# Mutating a minibinder against a transcriptional regulator

The target is a transcriptional regulator, or possibly one domain of it.

Target sequence: MPIIIRLDALLAERKMTARELAQRIDITEANLSILKNGHAKAVRFSTLEAICRELKCQPGDLLGYEQER

Starting binder sequence: SLVEAAKKRFLKKIIPLTTKIMEKGVKAEGEVRLPFDDDDEDLERVPLFDVKLTDKNGNVLAIAEAFREKGQDKAVAISEAVKILDKLIDILNQ

The predicted pose of the binder on its target:
Amino acid sequence: MPIIIRLDALLAERKMTARELAQRIDITEANLSILKNGHAKAVRFSTLEAICRELKCQPGDLLGYEQER
Amino acid sequence: SLVEAAKKRFLKKIIPLTTKIMEKGVKAEGEVRLPFDDDDEDLERVPLFDVKLTDKNGNVLAIAEAFREKGQDKAVAISEAVKILDKLIDILNQ
């Protein structure tokens, strides 16, 4: 049961593409895609902070534990 | 299971730690590991997290890391990481 990063819903809600987010937080689109698809082994604290600031969310909105629903 | 409970506790500490880092304007350098699966069993050690916390003036508040050693029980390794995360949160609350 994994720890997940809830990017898809937040990006849709903010009408922002993954490409746009990657540019704003200064990471590659490929690295963001790995996070978005659940294939990342790790995430930097700085990346979590930058995502939260750009998407105007809290860490608890972004990080989650896989839900049965 | 003991591993699943440990993972939930780990997440429950990463979230408030990250929130406090953002609230205090502390610089955090380091990473949090996301998957805890079986494909890492053969590695000499697996980092669970590492972080260096620096305040606005450039003073180092803390340097911490946690990892799982080859052969170490997963739930034990994760639980030890949770204890370190608690200490970091306490430091930021001071």

All structures and binding effects described here are predicted by computation, and none is measured in a laboratory.

## 1. What does E31W do in the binder's first strand?

Predicted affinity stays about the same. Glu31 lies against the target's Ala42, Val43 and Arg44 and forms a salt bridge with the arginine. Tryptophan keeps contact with Ala42 and Arg44 but cannot pair charges, and the binder's Val32 loses touch with target Phe45. Either the salt bridge is worth little or the ring makes up for it. The starting design remains the current lead.

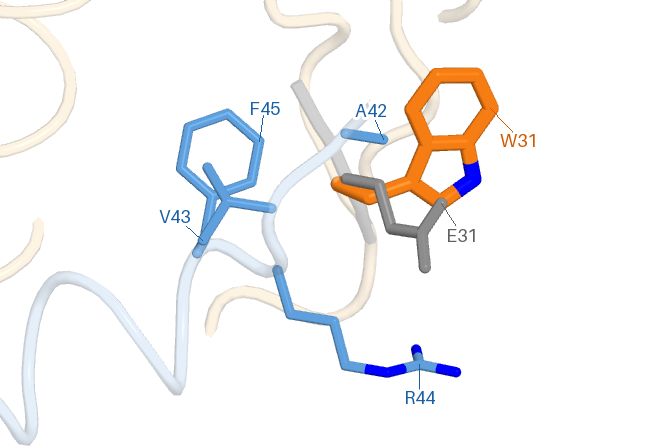
E31W beside target Ala42, Val43, Arg44 and Phe45, with the old side chain gray, the new one orange and target residues blue. Throughout, dashed lines are the polar contacts of just the one model drawn; the text counts only contacts that most of the models share.

## 2. How do K8R and L11Q affect the first helix?

Predicted affinity falls, and the pair is dropped. The binder's Leu11 fills a largely nonpolar patch made of target Ile3, Leu63, Gly64 and Tyr65, whereas glutamine reaches only Ile3 and Tyr65. Lys8 rests on Tyr65, while arginine only grazes it and target Gln67. A polar amide on that patch is a plausible cost, though this round cannot separate the mutations.

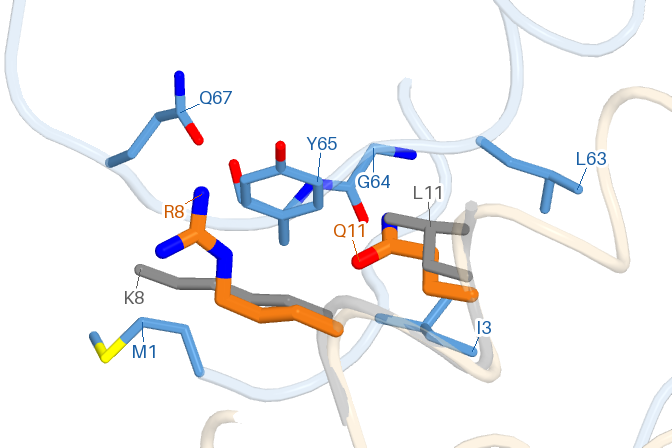
L11Q and K8R near target Ile3, Leu63, Gly64, Tyr65 and Gln67.

## 3. What happens with K8I?

There is no clear change in predicted affinity. Isoleucine leans on the target's Tyr65 as lysine does and also reaches Met1. Neither the lost charge nor the added contact seems to matter much at this helix position, and Lys8 stays.

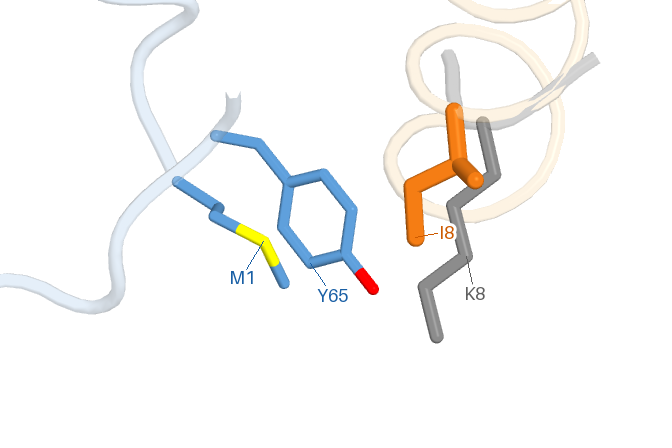
K8I with target Met1 and Tyr65.

## 4. What comes of pairing F10H with L17M?

The pair lowers predicted affinity and is set aside. In the first helix, Phe10 touches target Ile3 and Leu17 touches target Phe45, but neither replacement holds a steady contact. The binder shifts: its Lys74, Ala75 and Ile78 meet target Tyr65, while Glu4, Lys8 and Leu11 each give up a contact. The original hydrophobic side chains may help seat the helix, though their separate roles are unresolved.

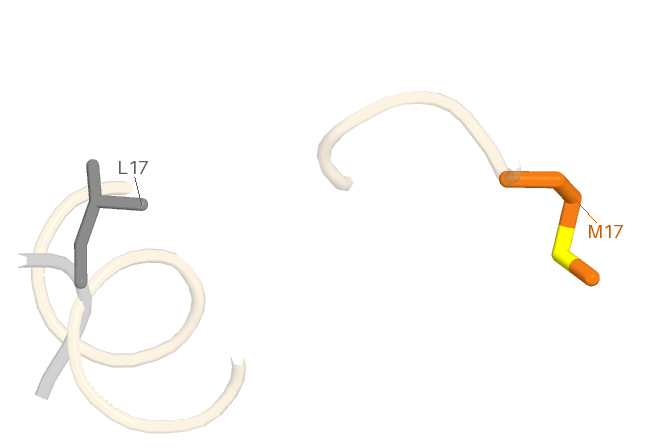
L17M, with the old binder laid onto the new pose and no target residue close enough to draw.

## 5. How does the helix respond to K7L and I15F?

Predicted affinity falls sharply, so neither is kept. Leu7 lies on target Tyr65 just as Lys7 does. Ile15 fits against the target's Pro59, Gly60 and Leu63, and phenylalanine trades Gly60 for Leu48. Along the helix, the binder's Glu4 loses its hydrogen bond to target Met1, Ile21 leaves Phe45 and Met22 leaves Pro59. The ring may be too bulky, but it is not tested alone.

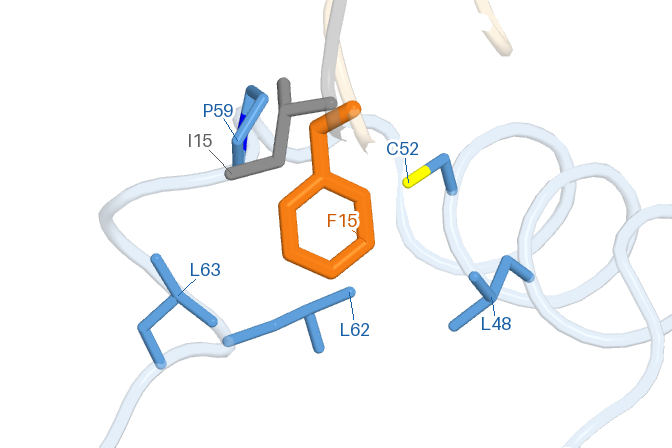
I15F near target Leu48, Pro59 and Leu63, with the old binder laid onto the new pose.

## 6. What is the effect of E4L with G30S?

A large fall in predicted affinity rules this pair out. Leucine at helix position 4 still touches target Met1 but cannot make glutamate's hydrogen bond to its backbone. In the strand, Gly30 bonds backbone to backbone with target Phe45; serine loses that pairing, though it still bonds to the Phe45 backbone and touches the residue.

The binder's Ile14 and Thr18 gain contact with Phe45, while Glu31 loses packing on target Val43 and Arg44, and Met22 on Arg53. A side chain at position 30 may crowd the paired strands, although E4L could contribute too.

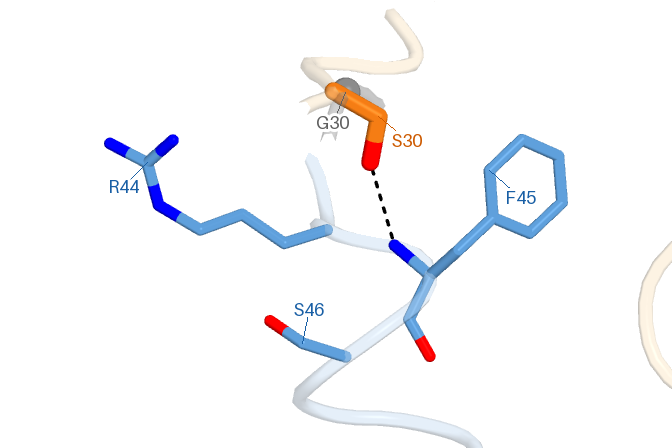
G30S beside target Arg44, Phe45 and Ser46.

## 7. What do E4W and M22H do at opposite ends of the helix?

Together they bring predicted affinity down steeply, and both are discarded. Trp4 spreads over the target's Met1, Tyr65 and Glu68 but gives up the hydrogen bond to Met1. Met22 nestles among target Glu49, Cys52, Arg53 and Pro59, whereas the shorter, more polar histidine merely brushes Glu49. Either the vacated site or the missing bond could explain the fall.

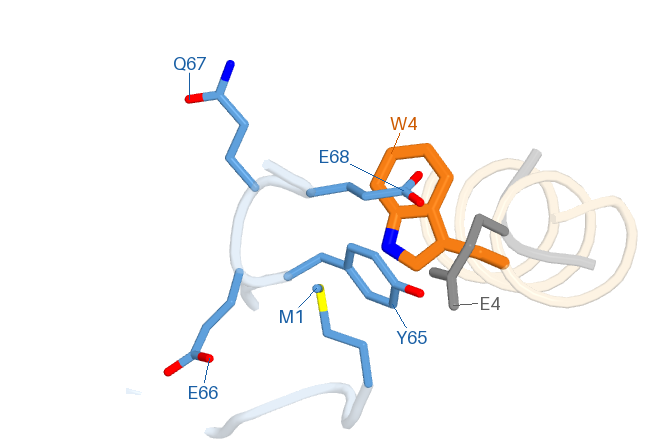
E4W near target Met1, Tyr65 and Glu68.

## 8. How does L34W fare in the loop after the first strand?

Predicted affinity holds roughly level. Leu34 contacts target Ile3 and the stretch from Ala40 to Val43. Tryptophan exchanges Ala40 and Ala42 for Leu63 and keeps the backbone hydrogen bond to Lys41, while the binder's Arg33 settles on Ala42. The site seems to accept a larger hydrophobic group without rewarding it, so leucine stays.

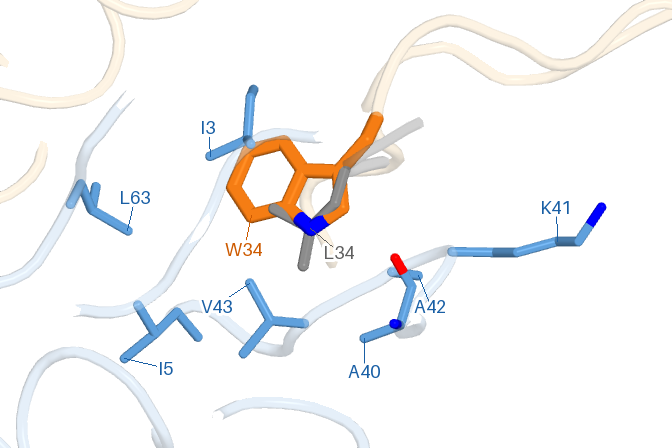
L34W among target Ile3, Ala40, Lys41, Ala42, Val43 and Leu63.

## 9. What does R33Y change?

It leaves predicted affinity about where it was. Arg33, in the binder's first strand, only skims target Lys41 and Ala42. Tyrosine lies more firmly on Ala42, but the neighboring Leu34 loses that same contact, so the changes may cancel. The current lead is unchanged.

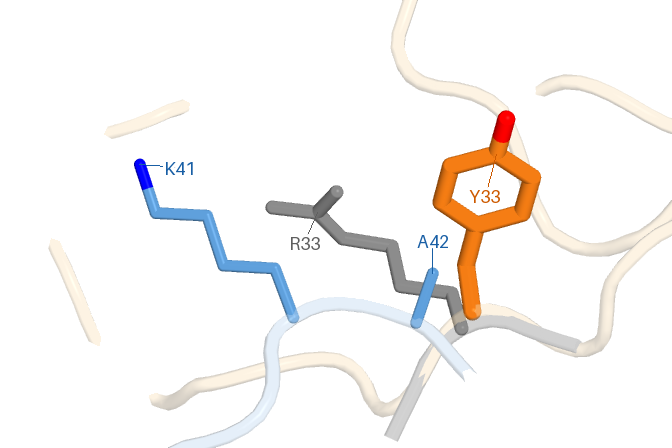
R33Y beside target Lys41 and Ala42.

## 10. What follows from A28V and E31D in the first strand?

Predicted affinity barely moves, and neither is adopted. Val28 keeps alanine's contact with target Phe45 and adds Ser46. The shorter Asp31 touches target Val43 and Arg44 but loses Ala42 and the salt bridge, which again looks dispensable. Elsewhere, binder Ile14 replaces Ile21 against Phe45, Val32 gains packing on Val43, and the Met22 backbone bonds to target Arg53, with no evident net benefit.

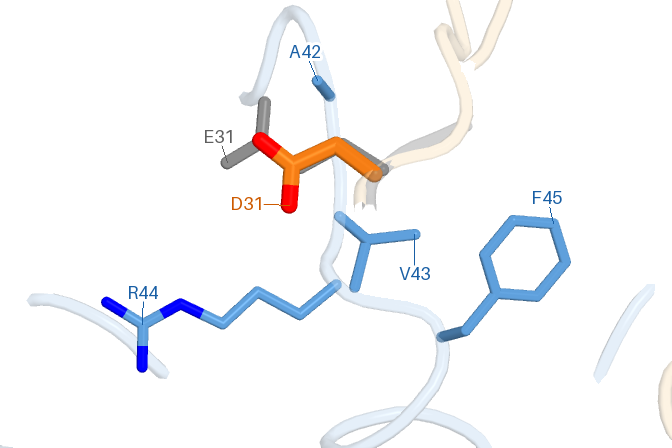
E31D near target Ala42, Val43, Arg44 and Phe45.

## 11. How do V32I and R33Q play out?

The result is essentially the same predicted affinity. Ile32 preserves valine's backbone hydrogen bond to target Val43 and its contact with Phe45, and adds packing on Val43. Gln33, like arginine, hardly reaches target Lys41 and Ala42. Both branched residues at position 32 suit a strand, which may explain the tolerance. Neither mutation goes forward.

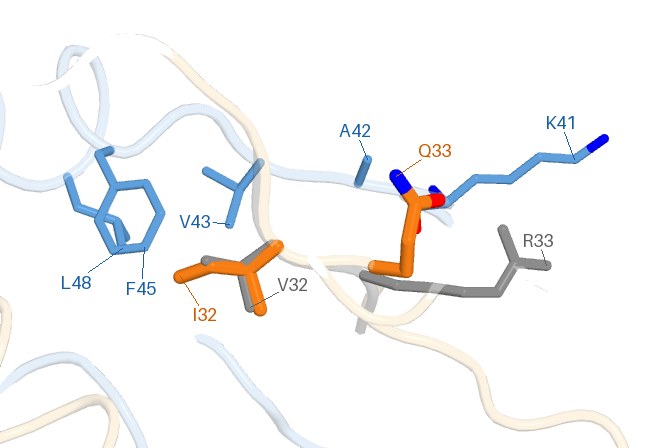
V32I and R33Q with target Lys41, Ala42, Val43, Phe45 and Leu48.

## 12. What happens when T18V is combined with A64G?

Predicted affinity rises, and this design becomes the current lead. Thr18, in the first helix, touches target Pro59. Valine has nearly the same shape, with a methyl replacing the hydroxyl, and touches both Pro59 and Phe45. Position 64, in the binder's third strand, has no lasting target contact as alanine or glycine. A better nonpolar fit at position 18 is the likelier explanation, but an indirect effect of A64G cannot be excluded.

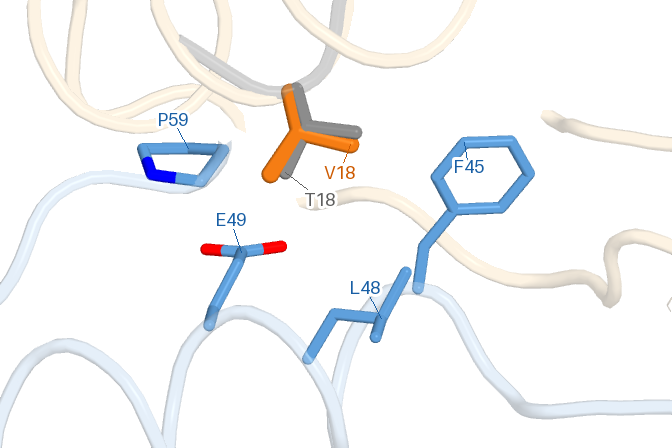
T18V among target Phe45, Leu48, Glu49 and Pro59.

## 13. What does P47L do in the binder's second strand?

Predicted affinity is much the same as for the current lead, which keeps its proline. Neither residue makes steady contact with the target. The binder's Glu31 loses its packing on target Val43 and its salt bridge to Arg44, another hint that the charge pair contributes little.

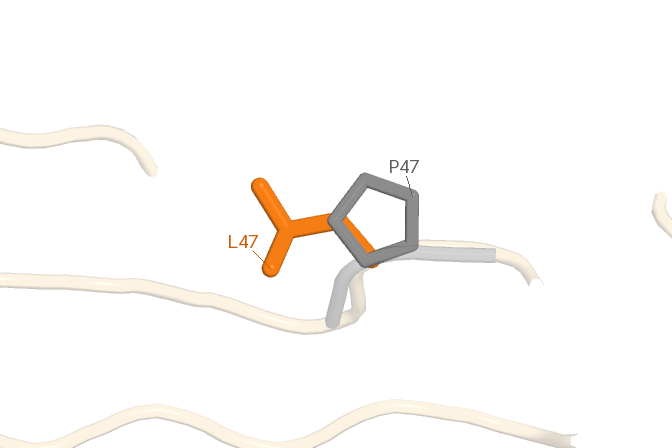
P47L, with no target residue near enough to draw.

## 14. What is the result of V18H with E31L?

Predicted affinity falls a long way, and the pair is rejected. His18 keeps target Pro59, reaches Leu48 and Glu49, and bonds to the Glu49 backbone, but it loses valine's contact with Phe45. Leu31 touches target Ala42 and Arg44 without the salt bridge or the Val43 contact. Since position 31 has tolerated similar losses, suspicion falls on the larger, polar ring at position 18, though it is not isolated here.

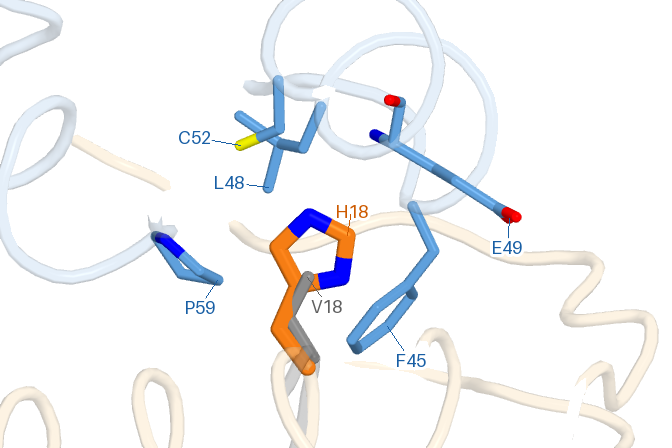
V18H near target Phe45, Leu48, Glu49 and Pro59.

## 15. What does K8R do by itself?

Predicted affinity shows no real change, and Lys8 is retained. Arginine rests on target Tyr65 much as lysine does. This points to L11Q as the main cost in round 2, although the current lead has changed since then.

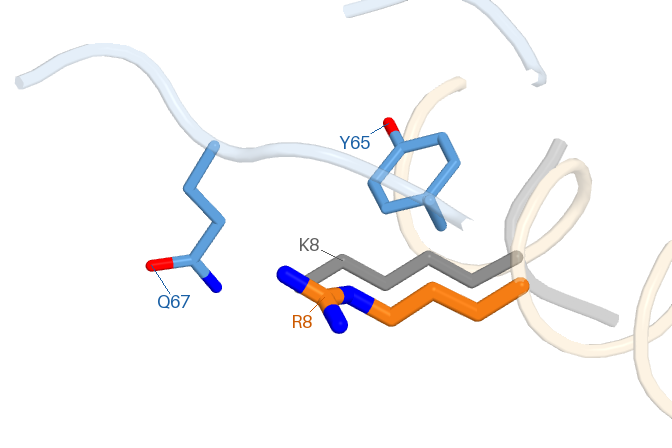
K8R with target Tyr65 and Gln67.

## 16. How does E31W behave on the current lead?

As in round 1, predicted affinity stays about level. Tryptophan now touches only target Arg44, giving up Ala42, Val43 and the salt bridge. The strands probably depend more on their backbone pairing than on this side chain. Glu31 stays.

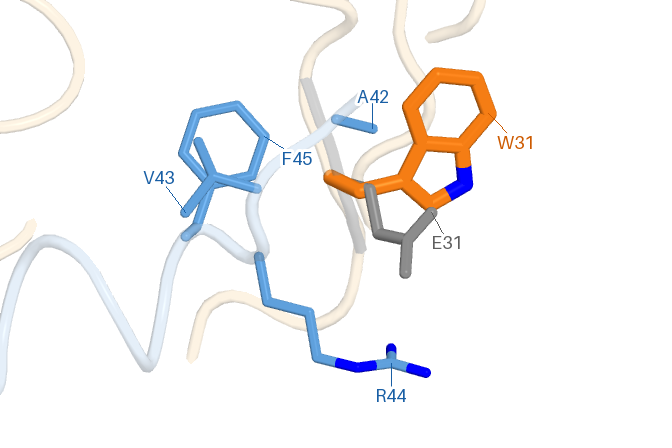
E31W beside target Ala42, Val43, Arg44 and Phe45.

## 17. What does P35K do in the loop?

Predicted affinity rises, making this the current lead. Pro35 touches only target Lys41. Lysine extends along the target loop of His39, Ala40 and Lys41 and forms a backbone hydrogen bond with Lys41, while binder Leu34 lets go of Ala40. Proline lacks a backbone NH and restricts the chain's shape, so the gain may come from the freed backbone as well as the longer side chain.

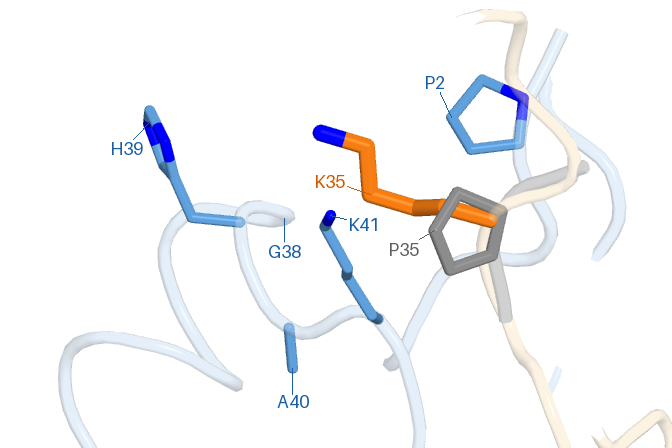
P35K along target Gly38, His39, Ala40 and Lys41.

## 18. What is the effect of L11K in the first helix?

There is a steep fall in predicted affinity, so Leu11 stays. Lysine keeps target Ile3 and Tyr65 but leaves Leu63 and Gly64, instead touching Pro2 and bonding to the Met1 backbone. The binder's Glu4 loses its hydrogen bond to Tyr65, and Lys7 loses its bond to Met1 and its packing on Tyr65. Read alongside L11Q, this suggests that the patch needs a hydrophobic side chain.

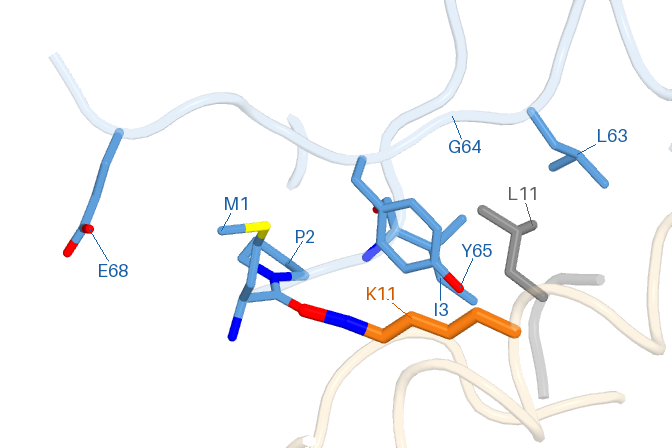
L11K near target Met1, Pro2, Ile3, Leu63, Gly64 and Tyr65.

## Which design comes out best?

The design from round 17 does, carrying T18V, A64G and P35K. Its predicted affinity is far higher than that of the starting binder, and its interface is modelled with confidence.

Final binder sequence: SLVEAAKKRFLKKIIPLVTKIMEKGVKAEGEVRLKFDDDDEDLERVPLFDVKLTDKNGNVLAIGEAFREKGQDKAVAISEAVKILDKLIDILNQ

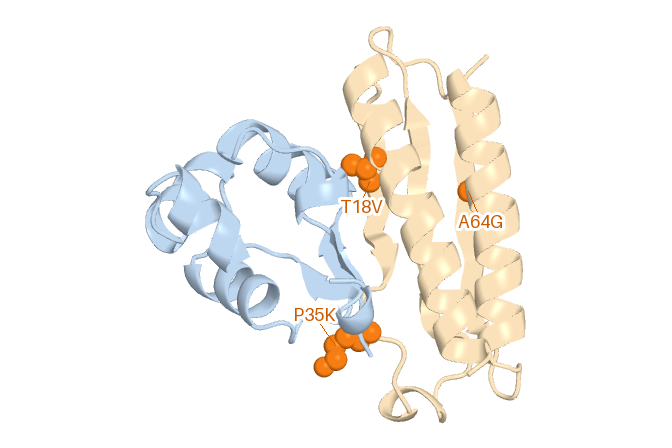
The final complex, with the target pale blue, the binder pale orange and side chains that differ from the start as orange spheres.

## What does this target want from a binder?

The predictions favor a helix with a well-fitted hydrophobic face. The clearest case is binder Leu11, on target Ile3, Leu63, Gly64 and Tyr65. Evidence from paired mutations also supports a small nonpolar Val18 between target Phe45 and Pro59, Ile15 against Pro59 and Leu63, Met22 by Cys52 and Arg53, Phe10 on Ile3 and Leu17 on Phe45. Both designs that lose Glu4 and its hydrogen bond to target Met1 fare much worse, though each carries another mutation.

They also favor a strand and loop that pair with the target's backbone: binder Gly30 with Phe45, Val32 with Val43, and Leu34 and Lys35 with Lys41. Positions 32 and 34 accept the larger hydrophobic residues tried, and position 35 prefers lysine to proline. Positions 8, 31, 33 and 47 are forgiving, and the salt bridge to target Arg44 appears optional.

The predictions weigh most clearly against polar or charged residues at binder position 11. With less certainty, they discourage rings at positions 15, 18 and 22, histidine at position 10 and replacing Gly30. Added contacts alone often leave predicted affinity unchanged, and a new hydrogen bond does not seem to repay the loss of a good hydrophobic fit.